Redesigning an antibody Fv against a HipA N-terminal subdomain protein

The target is a HipA N-terminal subdomain 1 domain-containing protein from Actinomyces.

Target sequence: MRRRITVSKSGIALTQANGHSLEIPWKEHPRLIGVRQADAVIVLKNHLETRYPIGYLPLSMRQLERLLSTFSTDGRLRARLAGPEALSTVLAVLEPTEEELTDGSWTWSRRSR

Starting Fv, with its heavy (H:) and light (L:) chains each numbered sequentially: VH: QVQLQESGPGLVKPSETLSLTCTVSGFSVSGAYWHWVRQAPGKGLEWLGVIYIDGDTDYNTPFTSRLTISVDTSKNQFSLKLSSVTAADTAVYYCAREELLAFAHWGQGTLVTVSS VL: EIVLTQSPDFQSVTPKEKVTITCRASQSLTKFFHWYQQKPDQSPKLLIKHISTLESGIPSRFSGSGSGTDFTLTINSLEAEDAATYYCQQAQGETLTFGQGTKLEIK

A model of the two together, with the target as the first chain:
């Protein structure tokens, strides 16, 4: 069983190879705030926190940060997740621009988390 | 190839409903998201709204009370109705097909004049 | 609503010159930002999608760049056929919006 990420109109699911998963609705407004003991720390509304082991992520921390911030705040983009361009929409969100690659803004900084 | 063609009356009286149809050829109307955009004479482009594959719609804020976008899969068409029109609704109306949030395919546009 | 402000509104340019058109967004954008060309009495035509990707069939003298709130369309060696109005567009906010347009004219 593979590590997997599922992104839908209603939320995100991060699934480990053993089948355990973390599922977060977009209405919980998830934000990546840091790392603790090799876990990504995701804060939800009302300051609730949840954690997911970094070693099981099928994407980088910067990609996870952008994915959470983009789809939690943009209902129009979320609507595309129910249609024929869902995968392409996610891939476009996760792909850095050339300018982001050259100015260093496409890297995750552990010191701020 | 994908072609979009707007059709409908070119003249509409004030207070009546503007009704246009976009006929799609070379692609299934069920396979994409479809938009209406308009351009008043000498002015810029104004997005009106979109219809999704499931029939759900999003409308630009000034039009939420007057605008209806619908799809007819049997005719491979989608349509616009704009109620209670005034002279300010005089514009060229375009239909467009979305490809990954960009408008790569446009109709030729049809001028609608709102006049007594 | 995300407001796009283009600069300049109008530019008269000599053939072969480099032309730069800017578009500033009222909020930060990530990727869903596009440029269109519209010649008189024609439909808009997609030039550049997703900030910097040239649409198929568009001459390589056109390029796009930018990030955050500041975006640029560049025409490296203007041709007479490039006389048109250019619009930026964002498709990331709650509503899709266009810039007010930049008209290029050939001297």
């Amino acid at each position: 069983m593979r590590r997997r990420i599922t992104v839908s109109k209603s939320g995100i699911a991060l699934t480990q190879a053993n089948g355990h998963s973390l599922e977060i609705p977009w209405k919980e407004h998830p934000r990546l705030i840091g790392v603790r003991q090799a876990d990504a720390v995701i804060v939800l509304k009302n300051h609730l926190e949840t954690r997911y082991p970094i070693g099981y992520l099928p994407l980088s921390m910067r990609q996870l940060e952008r994915l959470l911030s983009t789809f939690s705040t943009d209902g129009r983009l979320r609507a595309r997740l129910a249609g024929p361009e869902a995968l392409s929409t996610v891939l476009a969100v996760l792909e850095p621009t050339e300018e982001e690659l050259t100015d260093g803004s496409w890297t995750w900084s552990r010191r701020s988390r | 190839q994908v072609q979009l063609q707007e059709s409908g009356p070119g003249l509409v009286k004030p207070s009546e409903t503007l009704s246009l149809t976009c006929t799609v050829s070379g692609f299934s109307v069920s396979g994409a998201y479809w938009h209406w955009v308009r351009q008043a004479p000498g002015k810029g482009l104004e997005w009106l709204g979109v219809i999704y594959i499931d029939g759900d719609t999003d409308y630009n804020t000034p039009f939420t009370s007057r605008l209806t976008i619908s799809v007819d899969t049997s005719k491979n068409q989608f349509s616009l109705k704009l109620s209670s029109v005034t002279a300010a609704d005089t514009a060229v109306y375009y239909c467009a097909r979305e490809e990954l949030l960009a408008f790569a395919h446009w109709g030729q546009g049809t001028l609608v004049t709102v006049s007594s | 609503e995300i407001v796009l402000t283009q600069s300049p509104d109008f530019q008269s340019v000599t053939p072969k010159e480099k032309v730069t058109i800017t578009c500033r967004a009222s909020q930060s954008l990530t990727k869903f930002f596009h440029w269109y060309q519209q010649k008189p009495d024609q439909s808009p035509k997609l030039l550049i999608k997703h900030i910097s990707t040239l649409e198929s069939g568009i001459p390589s003298r056109f390029s796009g760049s930018g990030s955050g709130t500041d975006f640029t369309l560049t025409i490296n060696s203007l041709e007479a056929e490039d006389a048109a109005t250019y619009y930026c567009q964002q498709a990331q906010g709650e509503t899709l919006t266009f810039g007010q347009g930049t008209k290029l004219e050939i001297k």

All structures and binding effects here are computed predictions, and experiments might show something different.

Design 1. Lysine goes in place of H:Tyr33 in CDR-H1, and glutamate in place of H:Asp58 in CDR-H2. The tyrosine lies against target Arg80 and hydrogen-bonds to the backbone of target Gly83, while the aspartate forms a salt bridge with target Arg76. The pair is predicted to impair binding, and the starting Fv remains the running best. No reliable bound structure emerges. Lysine may be repelled by target Arg80, but this design cannot separate the two replacements.

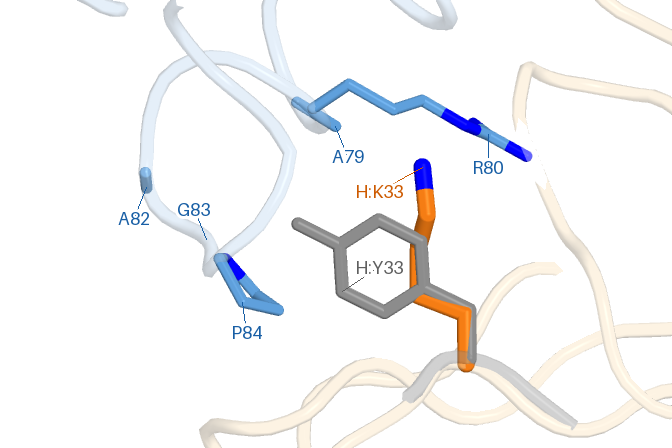
Lysine (orange) in place of H:Tyr33 (gray), overlaid on the earlier pose, with target Ala79, Arg80, Gly83 and Pro84 (blue). Dashes in these pictures mark polar contacts in a single prediction; a bond that most other predictions lack is treated as absent in the text.

Design 2. Tyrosine is put in place of L:Ile51, a CDR-L2 residue that only grazes target Thr97. The replacement is predicted to be harmless but brings no gain, and it is not kept. The ring brushes target Thr97 and Glu98, and contacts shift at L:Lys31 and H:Leu101. This position is probably too peripheral for extra bulk to matter.

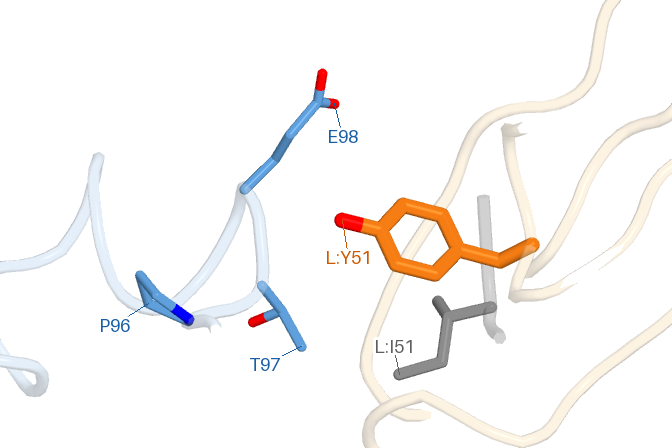
Tyrosine in place of L:Ile51, with target Pro96, Thr97 and Glu98.

Design 3. Proline stands in place of H:Gly31 in CDR-H1, where the glycine makes glancing contact with target Pro84. The result is a predicted loss, so glycine stays. The complex is too uncertain for contacts to explain why, though proline may restrict a backbone that needs glycine's freedom.

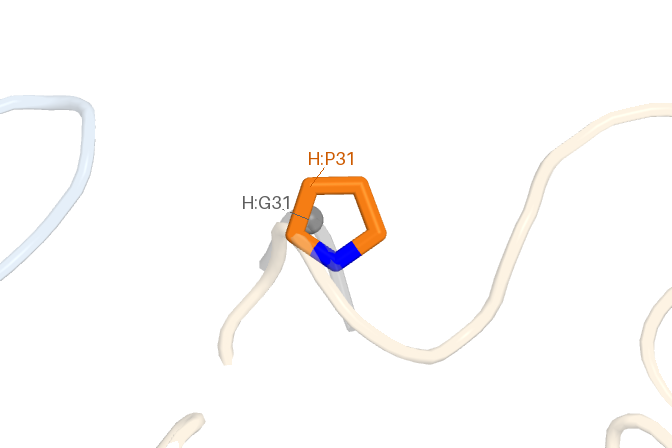
Proline in place of H:Gly31, overlaid on the earlier pose, with no target residue near enough to draw.

Design 4. Glutamate in place of H:Asp58 is now tested alone. The aspartate both rests against target Arg76 and pairs with its charge. The modelled interaction gets weaker, and the design is dropped. It has no dependable pose, but since the charge is unchanged, the extra methylene group is the likely difficulty. This replacement may also account for some of the loss in design 1.

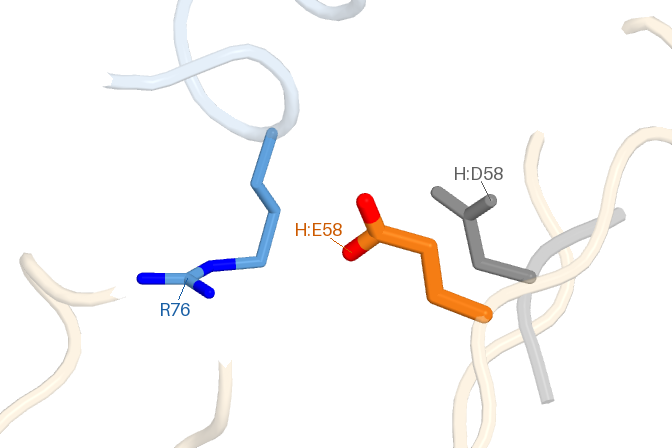
Glutamate in place of H:Asp58, with target Arg76.

Design 5. Glutamine goes in place of L:Thr30, which touches target Arg66 from CDR-L1. Predicted binding is essentially unchanged, and threonine stays. Glutamine keeps the contact and adds hydrogen bonds to target Arg66 and Thr70. Such bonds may do little more than replace those the same groups make with water.

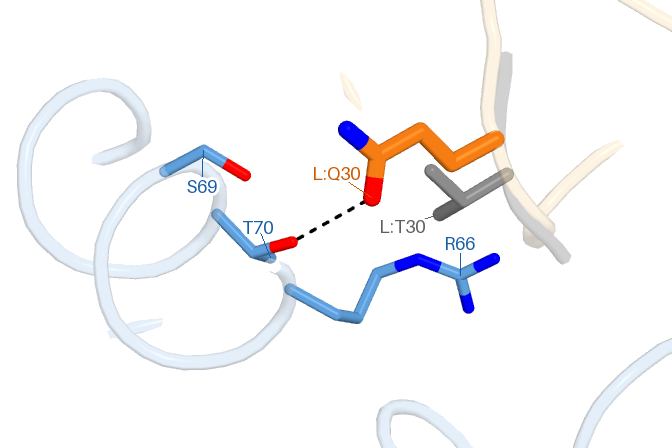
Glutamine in place of L:Thr30, with target Arg66, Ser69 and Thr70.

Design 6. This design has tyrosine in place of H:Leu101 in CDR-H3 and leucine in place of L:Phe32 in CDR-L1. H:Leu101 sits against target Leu77 and Arg80, and L:Phe32 covers target Leu77, Ala92 and Val93. Together the replacements are predicted to diminish binding, and neither is kept. The Fv cannot be placed with confidence. The largely nonpolar patch around target Leu77 may require particular shapes, though either replacement could be responsible.

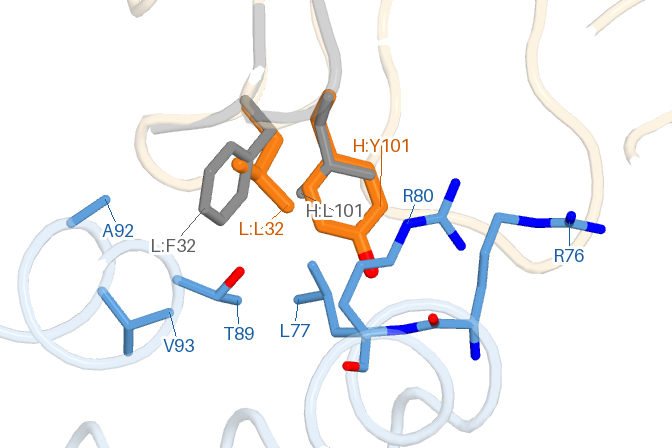
Tyrosine in place of H:Leu101 and leucine in place of L:Phe32, overlaid on the earlier pose, with target Leu77, Arg80, Ala92 and Val93.

Design 7. Aspartate is put in place of H:Tyr33, and tyrosine in place of L:Gln92 in CDR-L3. H:Tyr33 contacts target Arg80 and Gly83, whereas the glutamine scarcely reaches target Asp74. The combination is predicted to be harmful and is set aside. No trustworthy pose results. Removal of the well-engaged ring is a plausible cause, but the light-chain replacement cannot be excluded.

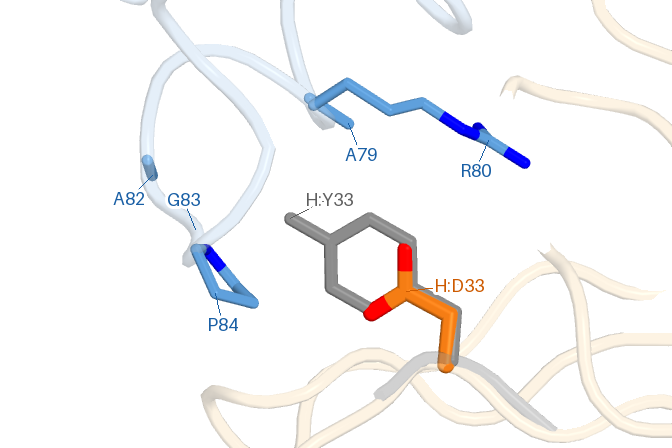
Aspartate in place of H:Tyr33, overlaid on the earlier pose, with target Ala79, Arg80, Gly83 and Pro84.

Design 8. Glutamate goes in place of H:Tyr52 in CDR-H2. The tyrosine leans on target Ala79 and hydrogen-bonds to target Arg80. The predicted gain is large, and this design becomes the running best. Glutamate forms a salt bridge with target Arg80. Nearby, H:Tyr33 gains packing and a hydrogen bond to the backbone at target Ala79, and H:Ile53 reaches target Ala82, although H:Asp58 loses its packing against target Arg76. A charged partner probably suits the arginine better than a hydroxyl does, and the smaller side chain may let its neighbours settle closer.

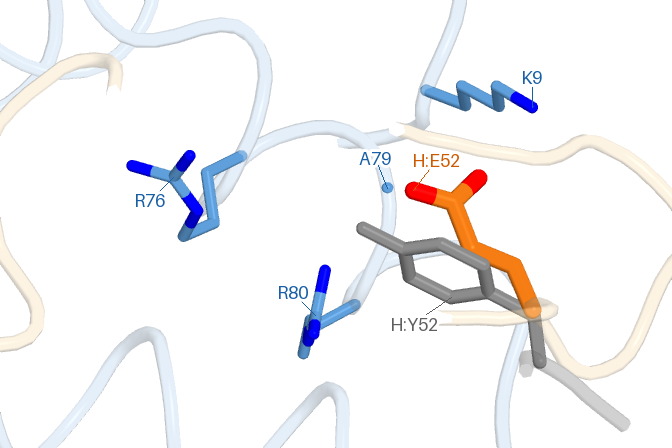
Glutamate in place of H:Tyr52, with target Lys9, Arg76, Ala79 and Arg80.

Design 9. Tyrosine in place of H:Glu98 in CDR-H3 is combined with tryptophan in place of L:Gln92. The glutamate forms a salt bridge with target Arg80, and the glutamine skims target Asp74 and Arg76. The modelled interaction gets much weaker, so the running best stands. There is no reliable structure to inspect. Losing an acidic partner for target Arg80 could be costly, as could crowding by tryptophan.

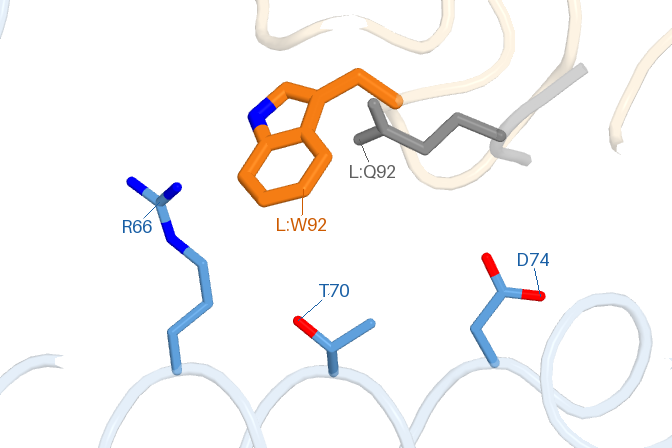
Tryptophan in place of L:Gln92, with target Arg66, Thr70 and Asp74.

Design 10. Serine stands in place of L:Thr95, a CDR-L3 residue in marginal contact with target Arg76. The replacement is predicted to be neutral and is not carried forward. Serine makes the same faint contact, suggesting that the threonine methyl group contributes little.

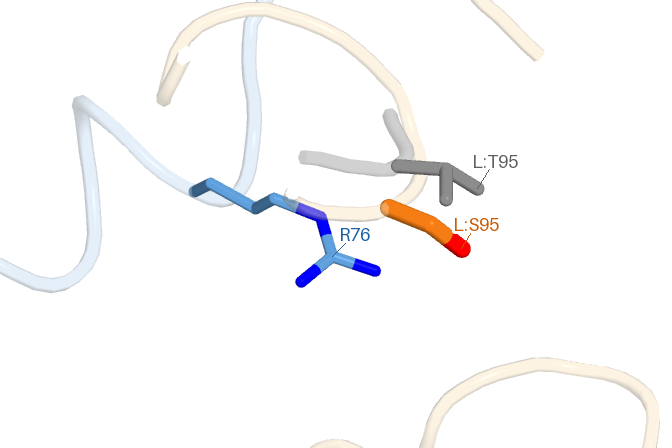
Serine in place of L:Thr95, with target Arg76.

Design 11. Isoleucine goes in place of H:Tyr33, along with glutamate in place of H:Asp58. The tyrosine now lies across target Ala79, Arg80 and Gly83 and hydrogen-bonds to the target backbone at Ala79 and Gly83. The aspartate pairs with target Arg76. A large predicted loss follows, and both replacements are discarded. Glutamate preserves the salt bridge, but isoleucine retains only the packing against target Arg80, and H:Ile53 loses target Ala82. The missing ring and hydroxyl probably matter, although design 4 suggests that the glutamate may share the blame.

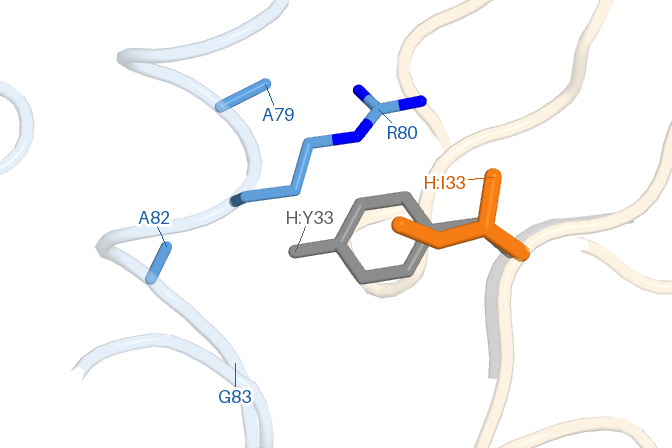
Isoleucine in place of H:Tyr33, with target Ala79, Arg80, Ala82 and Gly83.

Design 12. Phenylalanine is put in place of H:Glu52, which forms a salt bridge with target Arg80. This is predicted to impair binding severely, and glutamate stays. The bound arrangement is uncertain. Both aromatic residues tried here fare far worse than glutamate, which points to a preference for negative charge, smaller size or both.

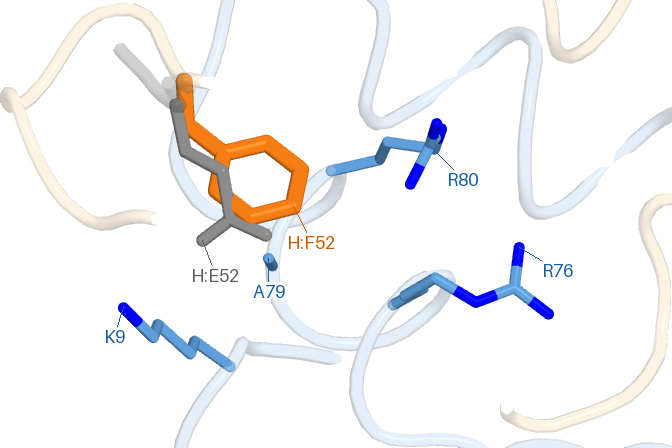
Phenylalanine in place of H:Glu52, with target Lys9, Arg76, Ala79 and Arg80.

Design 13. Glutamate in place of H:Val50 in CDR-H2 accompanies isoleucine in place of L:Thr30. The valine only grazes target Arg80, and the threonine has no consistent target contact in the running best. The pair is predicted to boost binding, and both replacements join H:Glu52 in the new running best. H:Glu50 forms salt bridges with target Arg76 and Arg80, while L:Ile30 rests against target Arg66. An acid that reaches both arginines is an attractive explanation, but the added packing may also contribute, and neither replacement is tested alone.

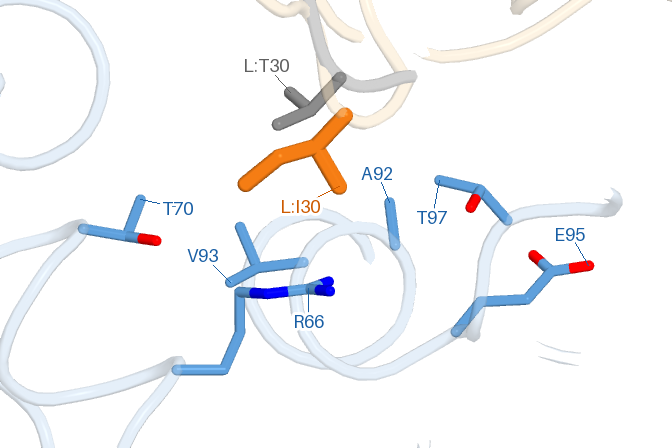
Isoleucine in place of L:Thr30, with target Arg66, Thr70, Ala92 and Val93.

Design 14. CDR-L3 receives methionine in place of L:Gln92 and aspartate in place of L:Leu96. The glutamine lightly touches target Asp74, and the leucine lies against target Arg76. The modelled interaction gets stronger, making this design the running best. Methionine remains in slight contact, whereas L:Asp96 forms a salt bridge with target Arg76. H:Asp58 exchanges its own salt bridge to that arginine for packing, and the L:Gly93 backbone gains a hydrogen bond to target Asp74. H:Leu101 loses contact with target Arg76, and L:Ser67 its hydrogen bond to target Glu99. The new aspartate may be a better-placed partner for the arginine, though the predicted gain belongs to the pair.

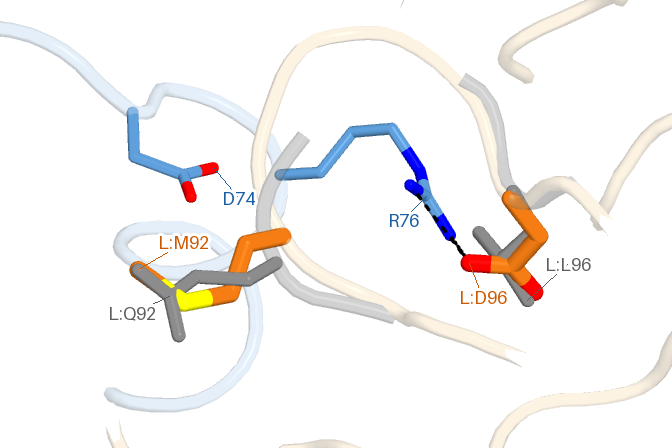
Aspartate in place of L:Leu96 and methionine in place of L:Gln92, with target Asp74 and Arg76.

Design 15. Asparagine goes in place of L:Lys31 in CDR-L1, and tyrosine in place of L:Glu94 in CDR-L3. The lysine touches target Ala92 and forms a salt bridge with target Glu95, while the glutamate just brushes target Arg76. The combination is predicted to be very harmful and is not kept. Asparagine and tyrosine hydrogen-bond to the target backbone at Ala92 and Thr73, respectively, and H:Asp58 regains its salt bridge. These gains apparently fail to offset the loss of the lysine's salt bridge and of the hydrogen bond from the L:Gly93 backbone to target Arg76. Each replacement's share is unknown.

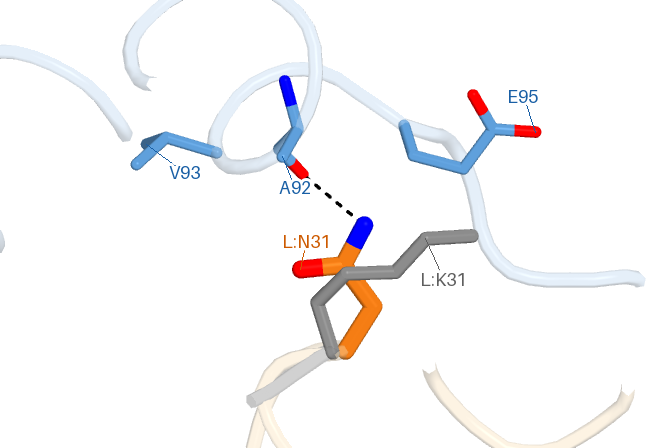
Asparagine in place of L:Lys31, with target Ala92, Val93 and Glu95.

Design 16. Tryptophan stands in place of H:Asp54, a CDR-H2 residue that pairs with the charge of target Lys9. The replacement is predicted to diminish binding, so aspartate stays. Tryptophan hydrogen-bonds to the backbone of target Ala82 but gives up the salt bridge. H:Glu52 also loses its salt bridge to target Arg80, and H:Tyr33 loses part of its hold on target Ala79 and Gly83. The bulky ring seems to disturb its neighbours as well as removing a useful charge.

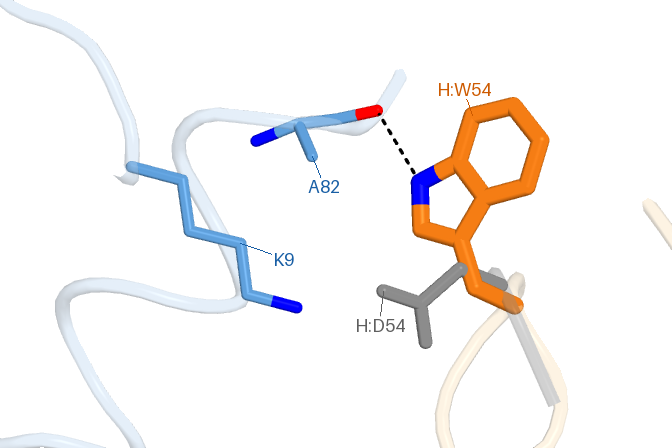
Tryptophan in place of H:Asp54, with target Lys9 and Ala82.

Design 17. Lysine is put in place of H:Leu100 in CDR-H3. The leucine nestles against target Glu85, Ser88 and Thr89, and its backbone hydrogen-bonds to that glutamate. The outcome is a large predicted loss, and leucine is retained. Lysine keeps the contacts with target Glu85 but forms no salt bridge, and the packing against target Ser88 and Thr89 disappears. At target Arg76, L:Gly93 loses its hydrogen bond while H:Asp58 regains its salt bridge. Despite the nearby acid, this site appears to prefer a branched nonpolar side chain.

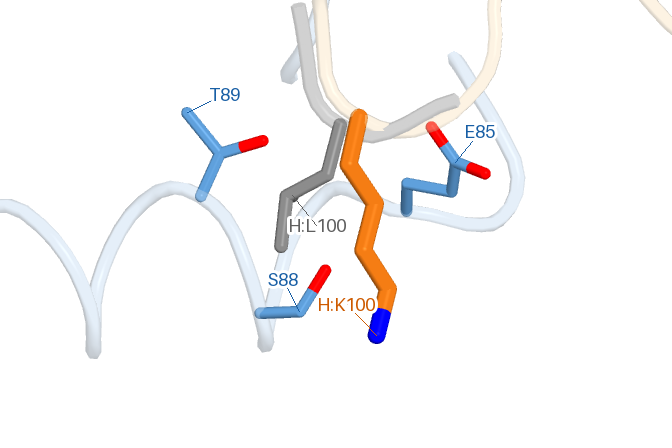
Lysine in place of H:Leu100, with target Glu85, Ser88 and Thr89.

The best design overall is design 14, which has a confidently modelled interface and a large predicted gain over the starting Fv. It carries glutamate in place of both H:Val50 and H:Tyr52, isoleucine in place of L:Thr30, methionine in place of L:Gln92 and aspartate in place of L:Leu96.

Final sequence: VH: QVQLQESGPGLVKPSETLSLTCTVSGFSVSGAYWHWVRQAPGKGLEWLGEIEIDGDTDYNTPFTSRLTISVDTSKNQFSLKLSSVTAADTAVYYCAREELLAFAHWGQGTLVTVSS VL: EIVLTQSPDFQSVTPKEKVTITCRASQSLIKFFHWYQQKPDQSPKLLIKHISTLESGIPSRFSGSGSGTDFTLTINSLEAEDAATYYCQQAMGETDTFGQGTKLEIK

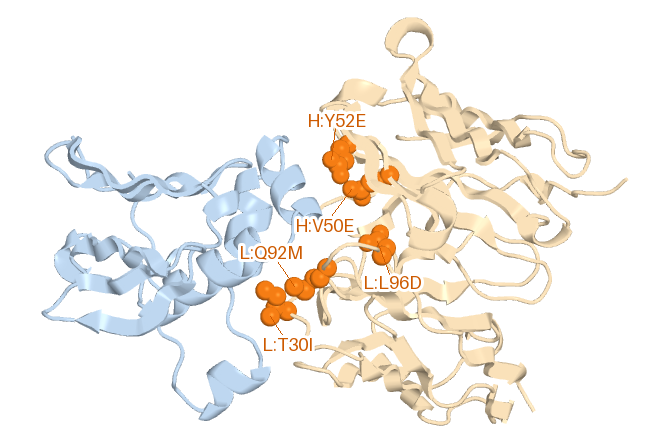
The whole final complex, with the target in pale blue, the binder in pale orange and the side chains that differ from the start as orange spheres.

Against this target, the predictions chiefly favor acidic side chains around target Arg76 and Arg80. H:Glu52 and H:Glu98 pair with target Arg80, L:Asp96 pairs with target Arg76, and H:Glu50 reaches both. The evidence is clearest for H:Glu52, whose effect is isolated. The favored design also matches charges farther out, with H:Asp54 and H:Asp56 facing target Lys9 and L:Lys31 facing target Glu95.

Alongside these charges, the predictions favor keeping well-fitted packing residues: tyrosine at H:33 to cover target Arg80 and bond to the nearby backbone, leucine at H:100 against target Ser88 and Thr89, and H:Leu101 and L:Phe32 around target Leu77. Of these, only H:Leu100 is tested alone. The predictions argue against an aromatic ring at H:52, tryptophan at H:54, lysine at H:100, proline at H:31 and a longer acid at H:58. Extra bulk at L:51 and extra hydrogen bonds from L:30 bring no predicted benefit.